User: The target is a sulfur carrier protein from Tatumella, and the binder is an antibody Fv.

Target: MQIKVNDNVISVESSCPVNRLLHTLSVAVQGTALAVNERIIPASEWAGYRLQENDDVVIFQVIAGG

Starting design: VH: EVQLVQSGAEVKKPGASVKVSCKASGYTFGDYYIHWVRQAPGQGLEWIGYILPGERLITYRRKFQGRVTMTADTSTSTVYMELSSLRSEDTAVYYCARGSDEGSSPGALEYWGQGTLVTVSS VL: DVQVTQSPSSLSASVGDRVTITCRSSQSMDLFKGDDPLSWYLHKPGKAPQLLIYEASSRASGVPDRFSGSGSGTDFTLTISSLQPEDFATYYCQQADVVTWTFGQGTKVEIK

The predicted pose of the binder on its target:
Amino acid sequence: MQIKVNDNVISVESSCPVNRLLHTLSVAVQGTALAVNERIIPASEWAGYRLQENDDVVIFQVIAGG
Amino acid sequence: EVQLVQSGAEVKKPGASVKVSCKASGYTFGDYYIHWVRQAPGQGLEWIGYILPGERLITYRRKFQGRVTMTADTSTSTVYMELSSLRSEDTAVYYCARGSDEGSSPGALEYWGQGTLVTVSS
Amino acid sequence: DVQVTQSPSSLSASVGDRVTITCRSSQSMDLFKGDDPLSWYLHKPGKAPQLLIYEASSRASGVPDRFSGSGSGTDFTLTISSLQPEDFATYYCQQADVVTWTFGQGTKVEIK
């Protein structure tokens, strides 16, 4: 299936869970926030959130205090 | 020993397609990114995209989206890059390269194929 | 898209000279597990590119000690401490975004 990640189209396995996408892209989990179709998905939901065809994923860093 | 061996040079007309192969050996084929990078005459290196065969993860640079298709054949440990609707500016040497560590971050391009010259002329 | 700019575009130098090449990106990349996914390559006509430096400062296997990388965030430097005859080539930096990769435009190092 095709999804968009940070404005770039990528092909992934169907129903890819968010945590698998982040692992495959080697994205650091700590300090990272993620939105799908303009809705923030909490980190606690990443393992259960299944991506769908044409989902618009935005991955960004949240500044963590020291 | 890691080796990437590419198919031979190609001459194409504008509007045609080209499919370049990259046969990998010496490592676990599905566990590493294979990138495609080209260099047009007098130009610098240009990244086209990558495929991670074991995860079926494929990414194309936006400029090539819609014209490039990357595939992999696990039984022959070979990746392919097909570029369609060729133009004269697609004349370049095309390289395949293996990414860094097994299934991890798209880090450094450690191993390179020998290059494939694609010439697009009228 | 991350934009990556090298400086200078070319330089002339003699064997034994110290050479410094800089690489600046339009944004810092700290979403990956490793620090600063910034690499340096050497490229000669008719040959495949050769990895010199990965993760900003780590030398690739078999790369001589005269090559060193430094920097962090958006500003990075490749230094050749004492230029050798085999070092006349074009040098590229390369930085990754989350899903896209960008090469600098290259720096050609020519014999004086």

How does this design sit?

Advisor: Every structure and outcome here is a computed prediction, untested by experiment. Numbering runs sequentially along each chain.

In heavy-chain CDR-H2, Ile58 pairs backbones with target Ser11, Leu57 and Thr59 rest against target Thr24 and Ile10, and Glu55 forms a salt bridge with target Arg20. Heavy-chain Tyr33 hydrogen-bonds to target Thr24's backbone, and the backbones of heavy-chain Ser104 and Ser105 to target Ser26.

Light-chain Asp30 through Lys33, in CDR-L1, cover target Ser26, Ala28 and Ile59 through Gln61, while light-chain Val99 and Thr100 sit around target Asn8.

User: What happens with heavy-chain I58P and light-chain F32E?

Advisor: Predicted binding is reduced. Proline lacks an amide hydrogen, which could disrupt the pairing with target Ser11, and glutamate puts charge where Phe32 leans on target Ser26. The variant has no reliable pose, so neither explanation is certain.

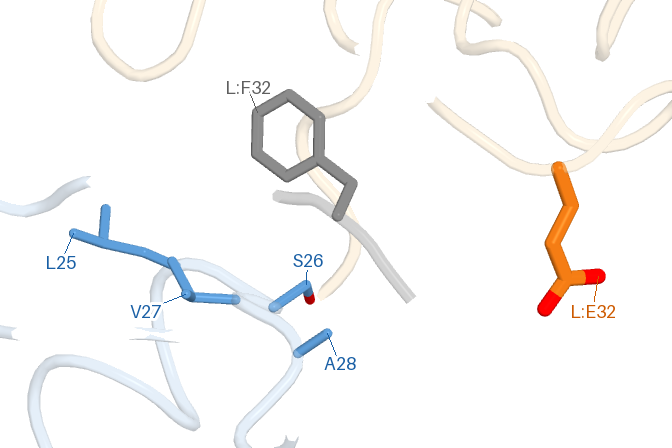
Light-chain F32E overlaid on the earlier pose, with the old side chain gray, the new orange, and target Leu25 through Ala28 blue. These views use one predicted model apiece and draw its polar contacts as dashes; the text follows the consensus of the predictions, so the two can differ.

User: And heavy-chain S105P with light-chain D30S?

Advisor: Predicted binding is essentially unchanged. The original residues hydrogen-bond to target Ser26 and Gln61, respectively. They may be replaceable, but the variant's placement is too uncertain to say why.

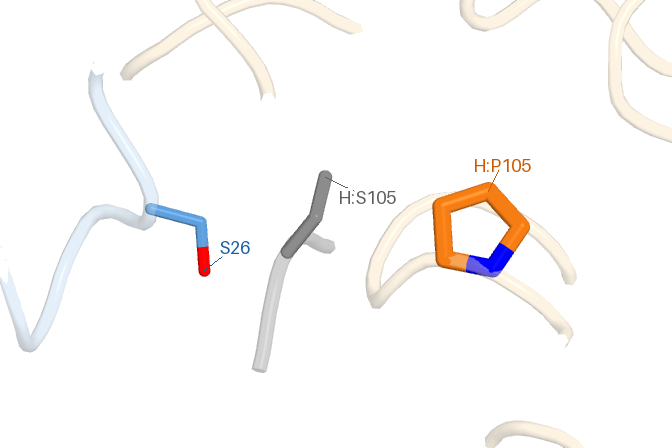
Heavy-chain S105P overlaid on the earlier pose, beside target Ser26.

User: What about light-chain D30E alone?

Advisor: It ranks better and becomes the running best. The longer side chain gives up the bond to target Gln61 and finds no lasting partner. Light-chain Phe32 takes over from its neighbor Leu31 in pairing with target Ala28, and settles against target Ile59 and Phe60. The benefit may come from this loop rearrangement.

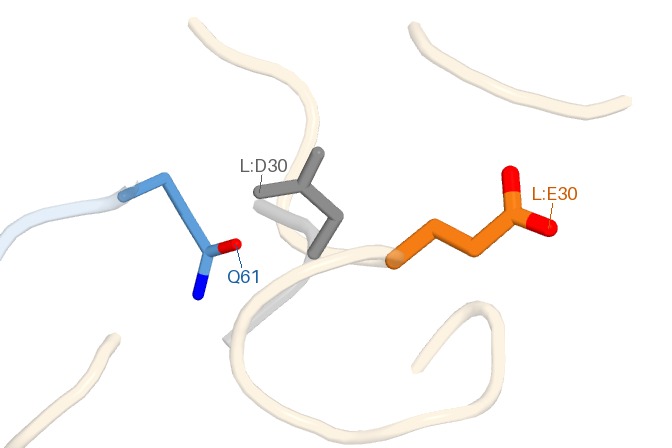
Light-chain D30E with target Gln61.

User: How do heavy-chain Y33R and S104D fare?

Advisor: They rank about level with the running best and are not kept. Arginine preserves tyrosine's bond to target Thr24's backbone and adds one to target Leu25, while aspartate loses serine's faint touch on target Ser26. The pose shifts, and the exchanged contacts may cancel out.

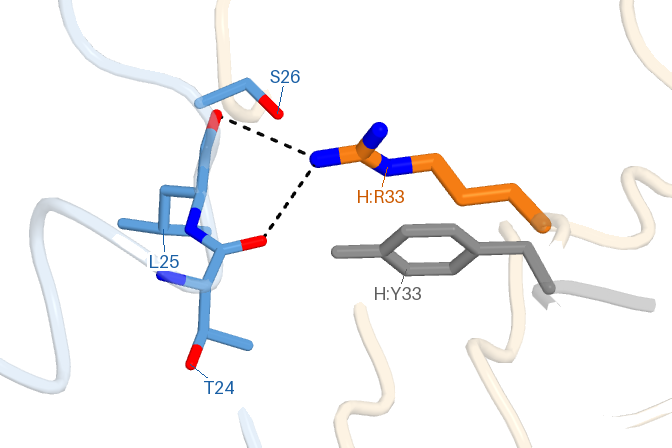
Heavy-chain Y33R with target Thr24, Leu25 and Ser26.

User: What does heavy-chain I58N with light-chain F32E give?

Advisor: A large predicted loss, with no dependable pose. Phe32 now lies against target Ile59 and Phe60, a nonpolar patch probably unsuited to glutamate. Asparagine may also support the pairing with target Ser11 less well than strand-favoring isoleucine.

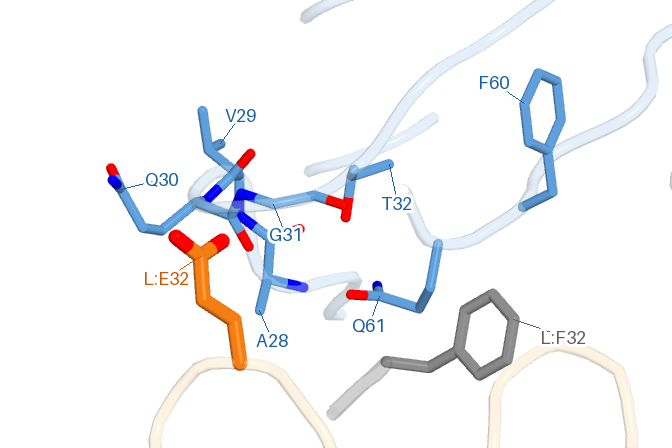
Light-chain F32E overlaid on the earlier pose, near target Ala28, Phe60 and Gln61.

User: And heavy-chain R56L with light-chain T100S?

Advisor: This ranks far worse. Arg56 only grazes target Ser11 through Glu13, and Thr100 now hardly reaches target Asn8. The new pose is uncertain, and those faint contacts do not explain the loss.

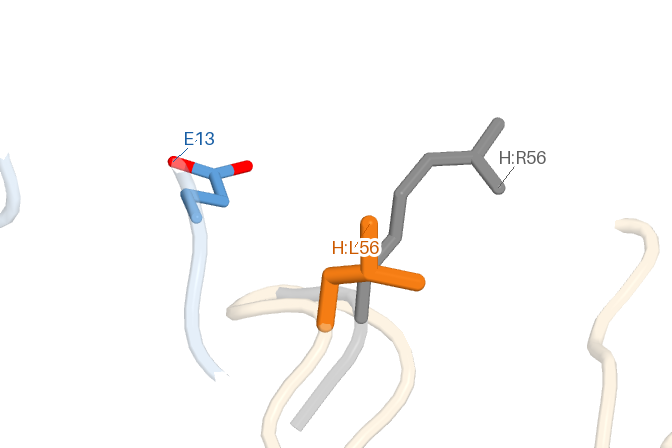
Heavy-chain R56L with target Glu13.

User: What about heavy-chain S104N and S105L?

Advisor: Predicted binding is reduced. Ser104 skims target Ser26, while Ser105 bonds to it and rests on target Leu25. Larger residues might crowd this spot, though no trustworthy pose shows it.

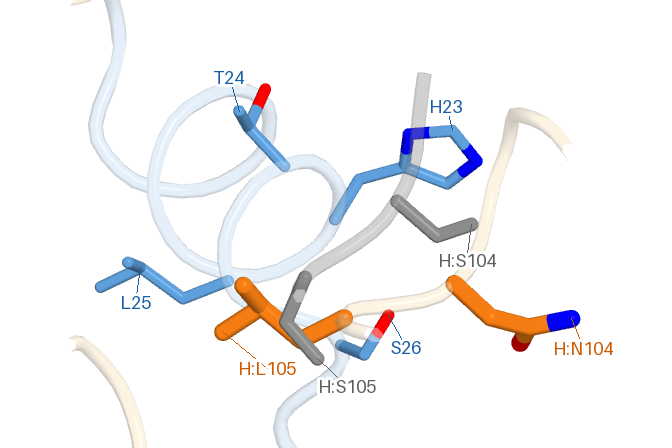
Heavy-chain S104N and S105L overlaid on the earlier pose, beside target His23 through Ser26.

User: How does heavy-chain G103Q with light-chain F32S do?

Advisor: It ranks worse. Glutamine, like glycine, only brushes the target around His23. Serine loses Phe32's packing against target Ile59 through Gln61, and the pairing with target Ala28 returns to light-chain Leu31. Removing the ring plausibly contributes.

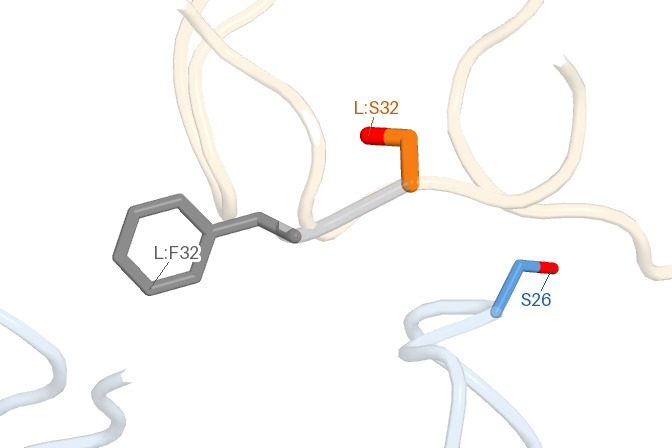
Light-chain F32S beside target Ser26, with the old binder overlaid on the new pose.

User: And heavy-chain L57P with light-chain F32I?

Advisor: Predicted binding is sharply reduced, and the pose is unresolved. Proline replaces the leucine lying on target Thr24 and may distort CDR-H2, while branched isoleucine may fit target Ile59 and Phe60 less well than a flat ring.

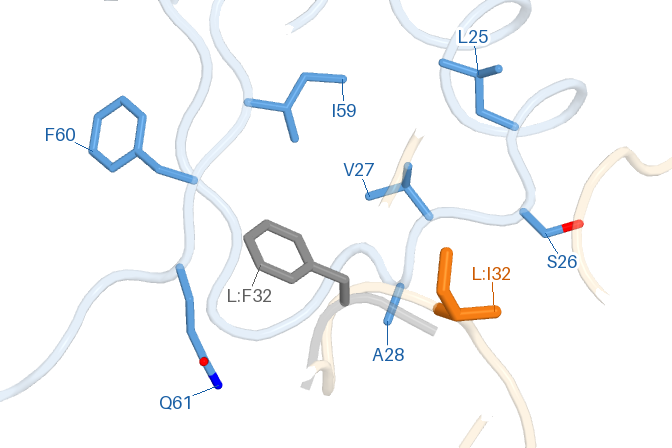
Light-chain F32I with target Leu25 through Ala28 and Ile59 through Gln61.

User: What comes of light-chain F32L and K33Y?

Advisor: A predicted loss. Leucine keeps Phe32's nonpolar character without its ring, and tyrosine replaces a lysine bonded to target Leu25's backbone. Either could matter, and the new contacts are unclear.

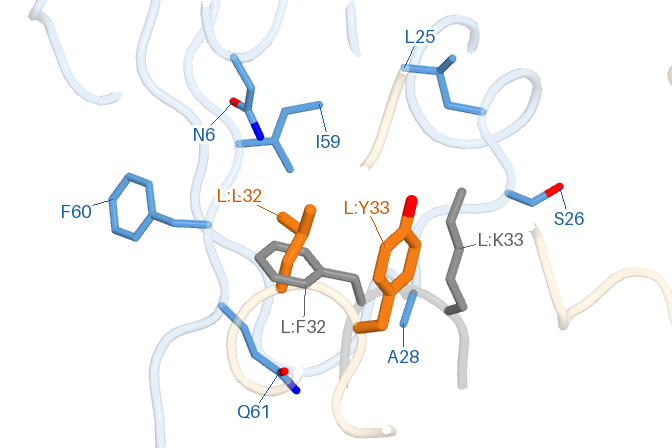
Light-chain F32L and K33Y near target Leu25, Ala28, Ile59 and Phe60.

User: And heavy-chain L57T alone?

Advisor: It ranks far worse, with no reliable placement. Threonine is shorter and more polar, so it probably cannot reproduce leucine's packing against target Thr24. Here a single substitution accounts for the loss.

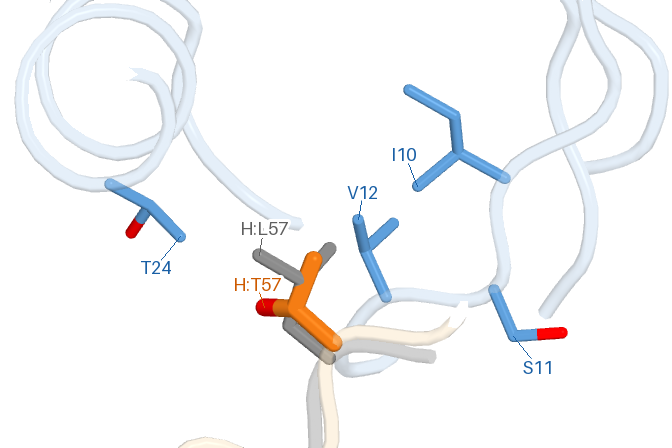
Heavy-chain L57T with target Ile10, Ser11, Val12 and Thr24.

User: What about heavy-chain I58W with light-chain V98I?

Advisor: Predicted binding is greatly improved, and both substitutions enter the running best. Tryptophan keeps the backbone pairing with target Ser11 and adds packing and another hydrogen bond there. Ile98 presses against target Ile59, which valine only grazes. Heavy-chain Leu57 also reaches target Val12, and heavy-chain Thr59 bonds to target Val9's backbone. The larger side chains probably fill the interface better, though their contributions cannot be separated.

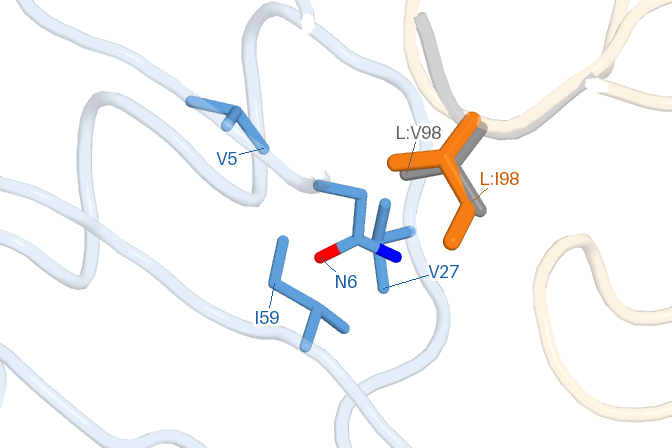
Light-chain V98I with target Val5, Asn6, Val27 and Ile59.

User: And light-chain E30D with G34S?

Advisor: A predicted gain, so this becomes the running best, with Asp30 restored. Neither new residue holds a target contact; beforehand, only Gly34 brushes target Ala28. Light-chain Val99 regains target Ile10, while light-chain Phe32 leaves target Phe60 and Gln61. The contacts offer no clear explanation.

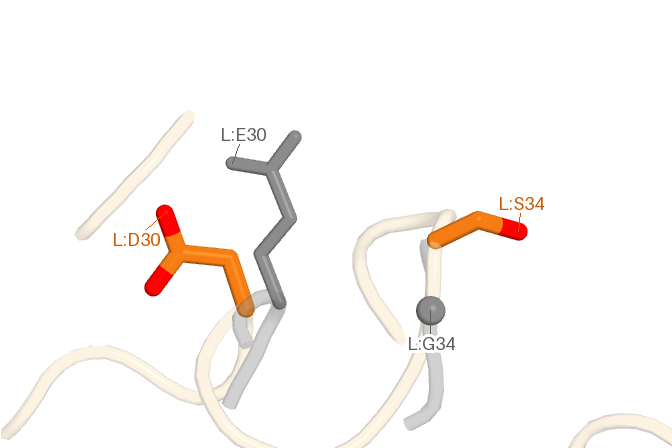
Light-chain E30D and G34S, with no target residue close enough to draw.

User: How does heavy-chain S104P fare?

Advisor: It ranks far worse. Serine's backbone bond to target Ser26 gives way to packing on target Leu25, and heavy-chain Glu102 loses its hold on target His23 and Thr24. Proline's rigid ring and missing amide hydrogen may unsettle CDR-H3.

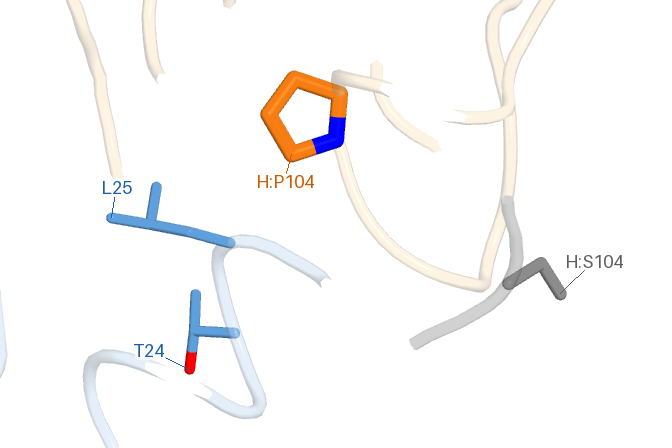
Heavy-chain S104P beside target Thr24 and Leu25, with the old binder overlaid on the new pose.

User: What about heavy-chain E110Q with light-chain F32L?

Advisor: Predicted binding is reduced. Before and after, position 110 has no stable target contact and position 32 only skims target Ser26 through Ala28. Heavy-chain Glu102 again loses target His23 and Thr24, suggesting an indirect effect.

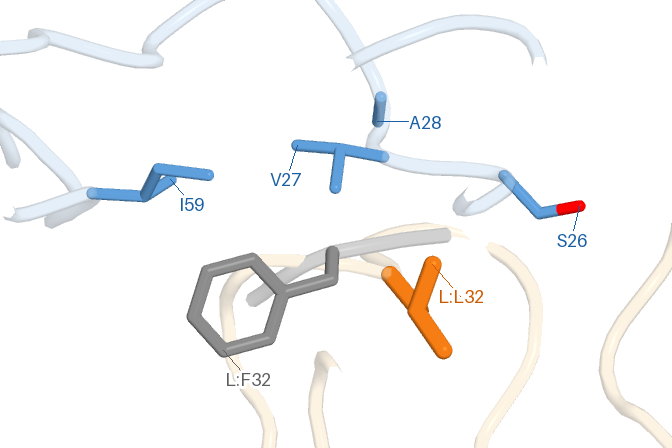
Light-chain F32L with target Ser26, Val27, Ala28 and Ile59.

User: And heavy-chain Y33K with W58I?

Advisor: The predicted loss is large. Lysine drops tyrosine's bond to target Thr24, and isoleucine retains only the backbone pairing with target Ser11. Neighboring contacts with target Val9 and Val12 vanish too. A new salt bridge from heavy-chain Arg56 to target Glu13 apparently cannot compensate.

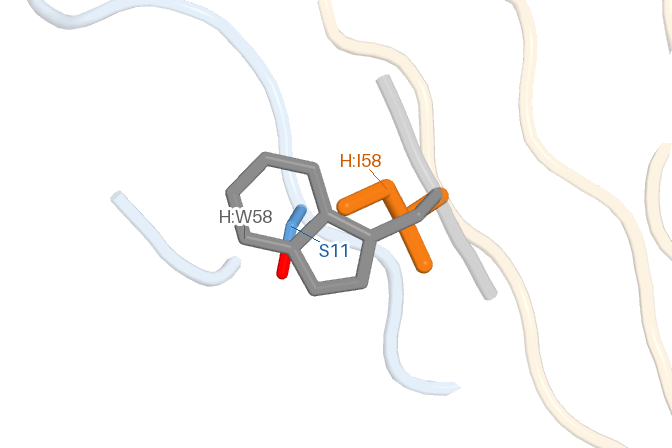
Heavy-chain W58I with target Ser11.

User: How do heavy-chain W58S and S105Y do?

Advisor: They rank far worse. Serine is probably too small to replace tryptophan against target Ser11, and tyrosine adds bulk where Ser105 lightly meets target Ser26. With no dependable pose, the cause stays open.

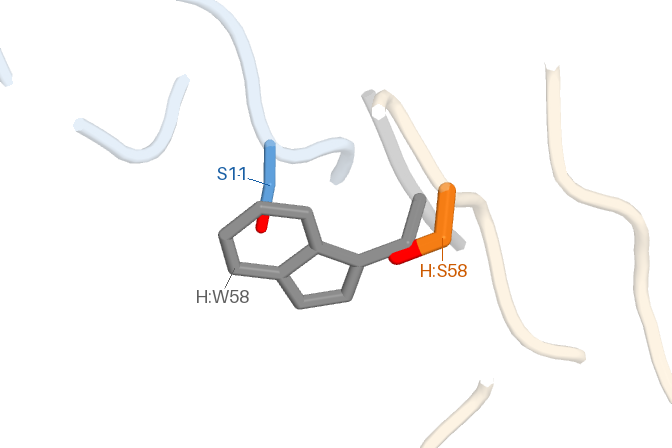
Heavy-chain W58S with target Ser11.

User: Which design is best overall, and what does this target want?

Advisor: The best carries heavy-chain I58W and light-chain G34S and V98I, and ranks far better than the start.

Final design: VH: EVQLVQSGAEVKKPGASVKVSCKASGYTFGDYYIHWVRQAPGQGLEWIGYILPGERLWTYRRKFQGRVTMTADTSTSTVYMELSSLRSEDTAVYYCARGSDEGSSPGALEYWGQGTLVTVSS VL: DVQVTQSPSSLSASVGDRVTITCRSSQSMDLFKSDDPLSWYLHKPGKAPQLLIYEASSRASGVPDRFSGSGSGTDFTLTISSLQPEDFATYYCQQADIVTWTFGQGTKVEIK

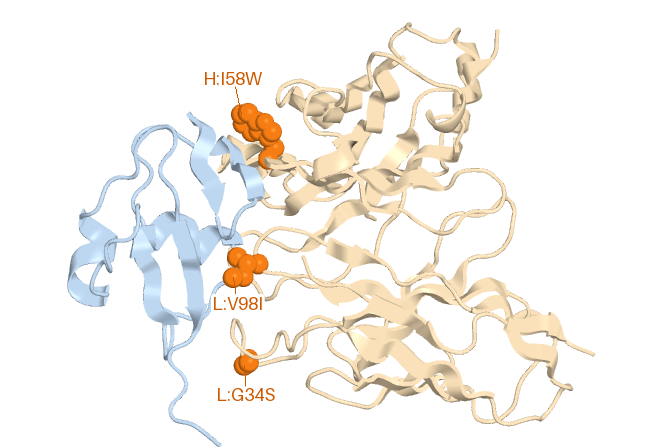
The final complex, with the target pale blue, the binder pale orange, and side chains differing from the start as orange spheres.

The predictions favor a heavy chain running along target Val9 through Val12, with nonpolar Leu57, a large aromatic at 58 and hydrogen-bonding Thr59. They also favor hydrogen bonds from heavy-chain Tyr33 and Glu102 to target Thr24, and from the backbone of heavy-chain Ser104 to target Ser26. The light chain supplies nonpolar packing: Leu31 on target Gln61, Ile98 on target Val27, and Val99 on target Val5 and Ile10.

The clearest things to avoid are a short polar residue at heavy-chain 57 and proline at heavy-chain 104. Proline or small polar residues at heavy-chain 58, and every tried replacement of light-chain Phe32, also accompany predicted losses, though always alongside another substitution.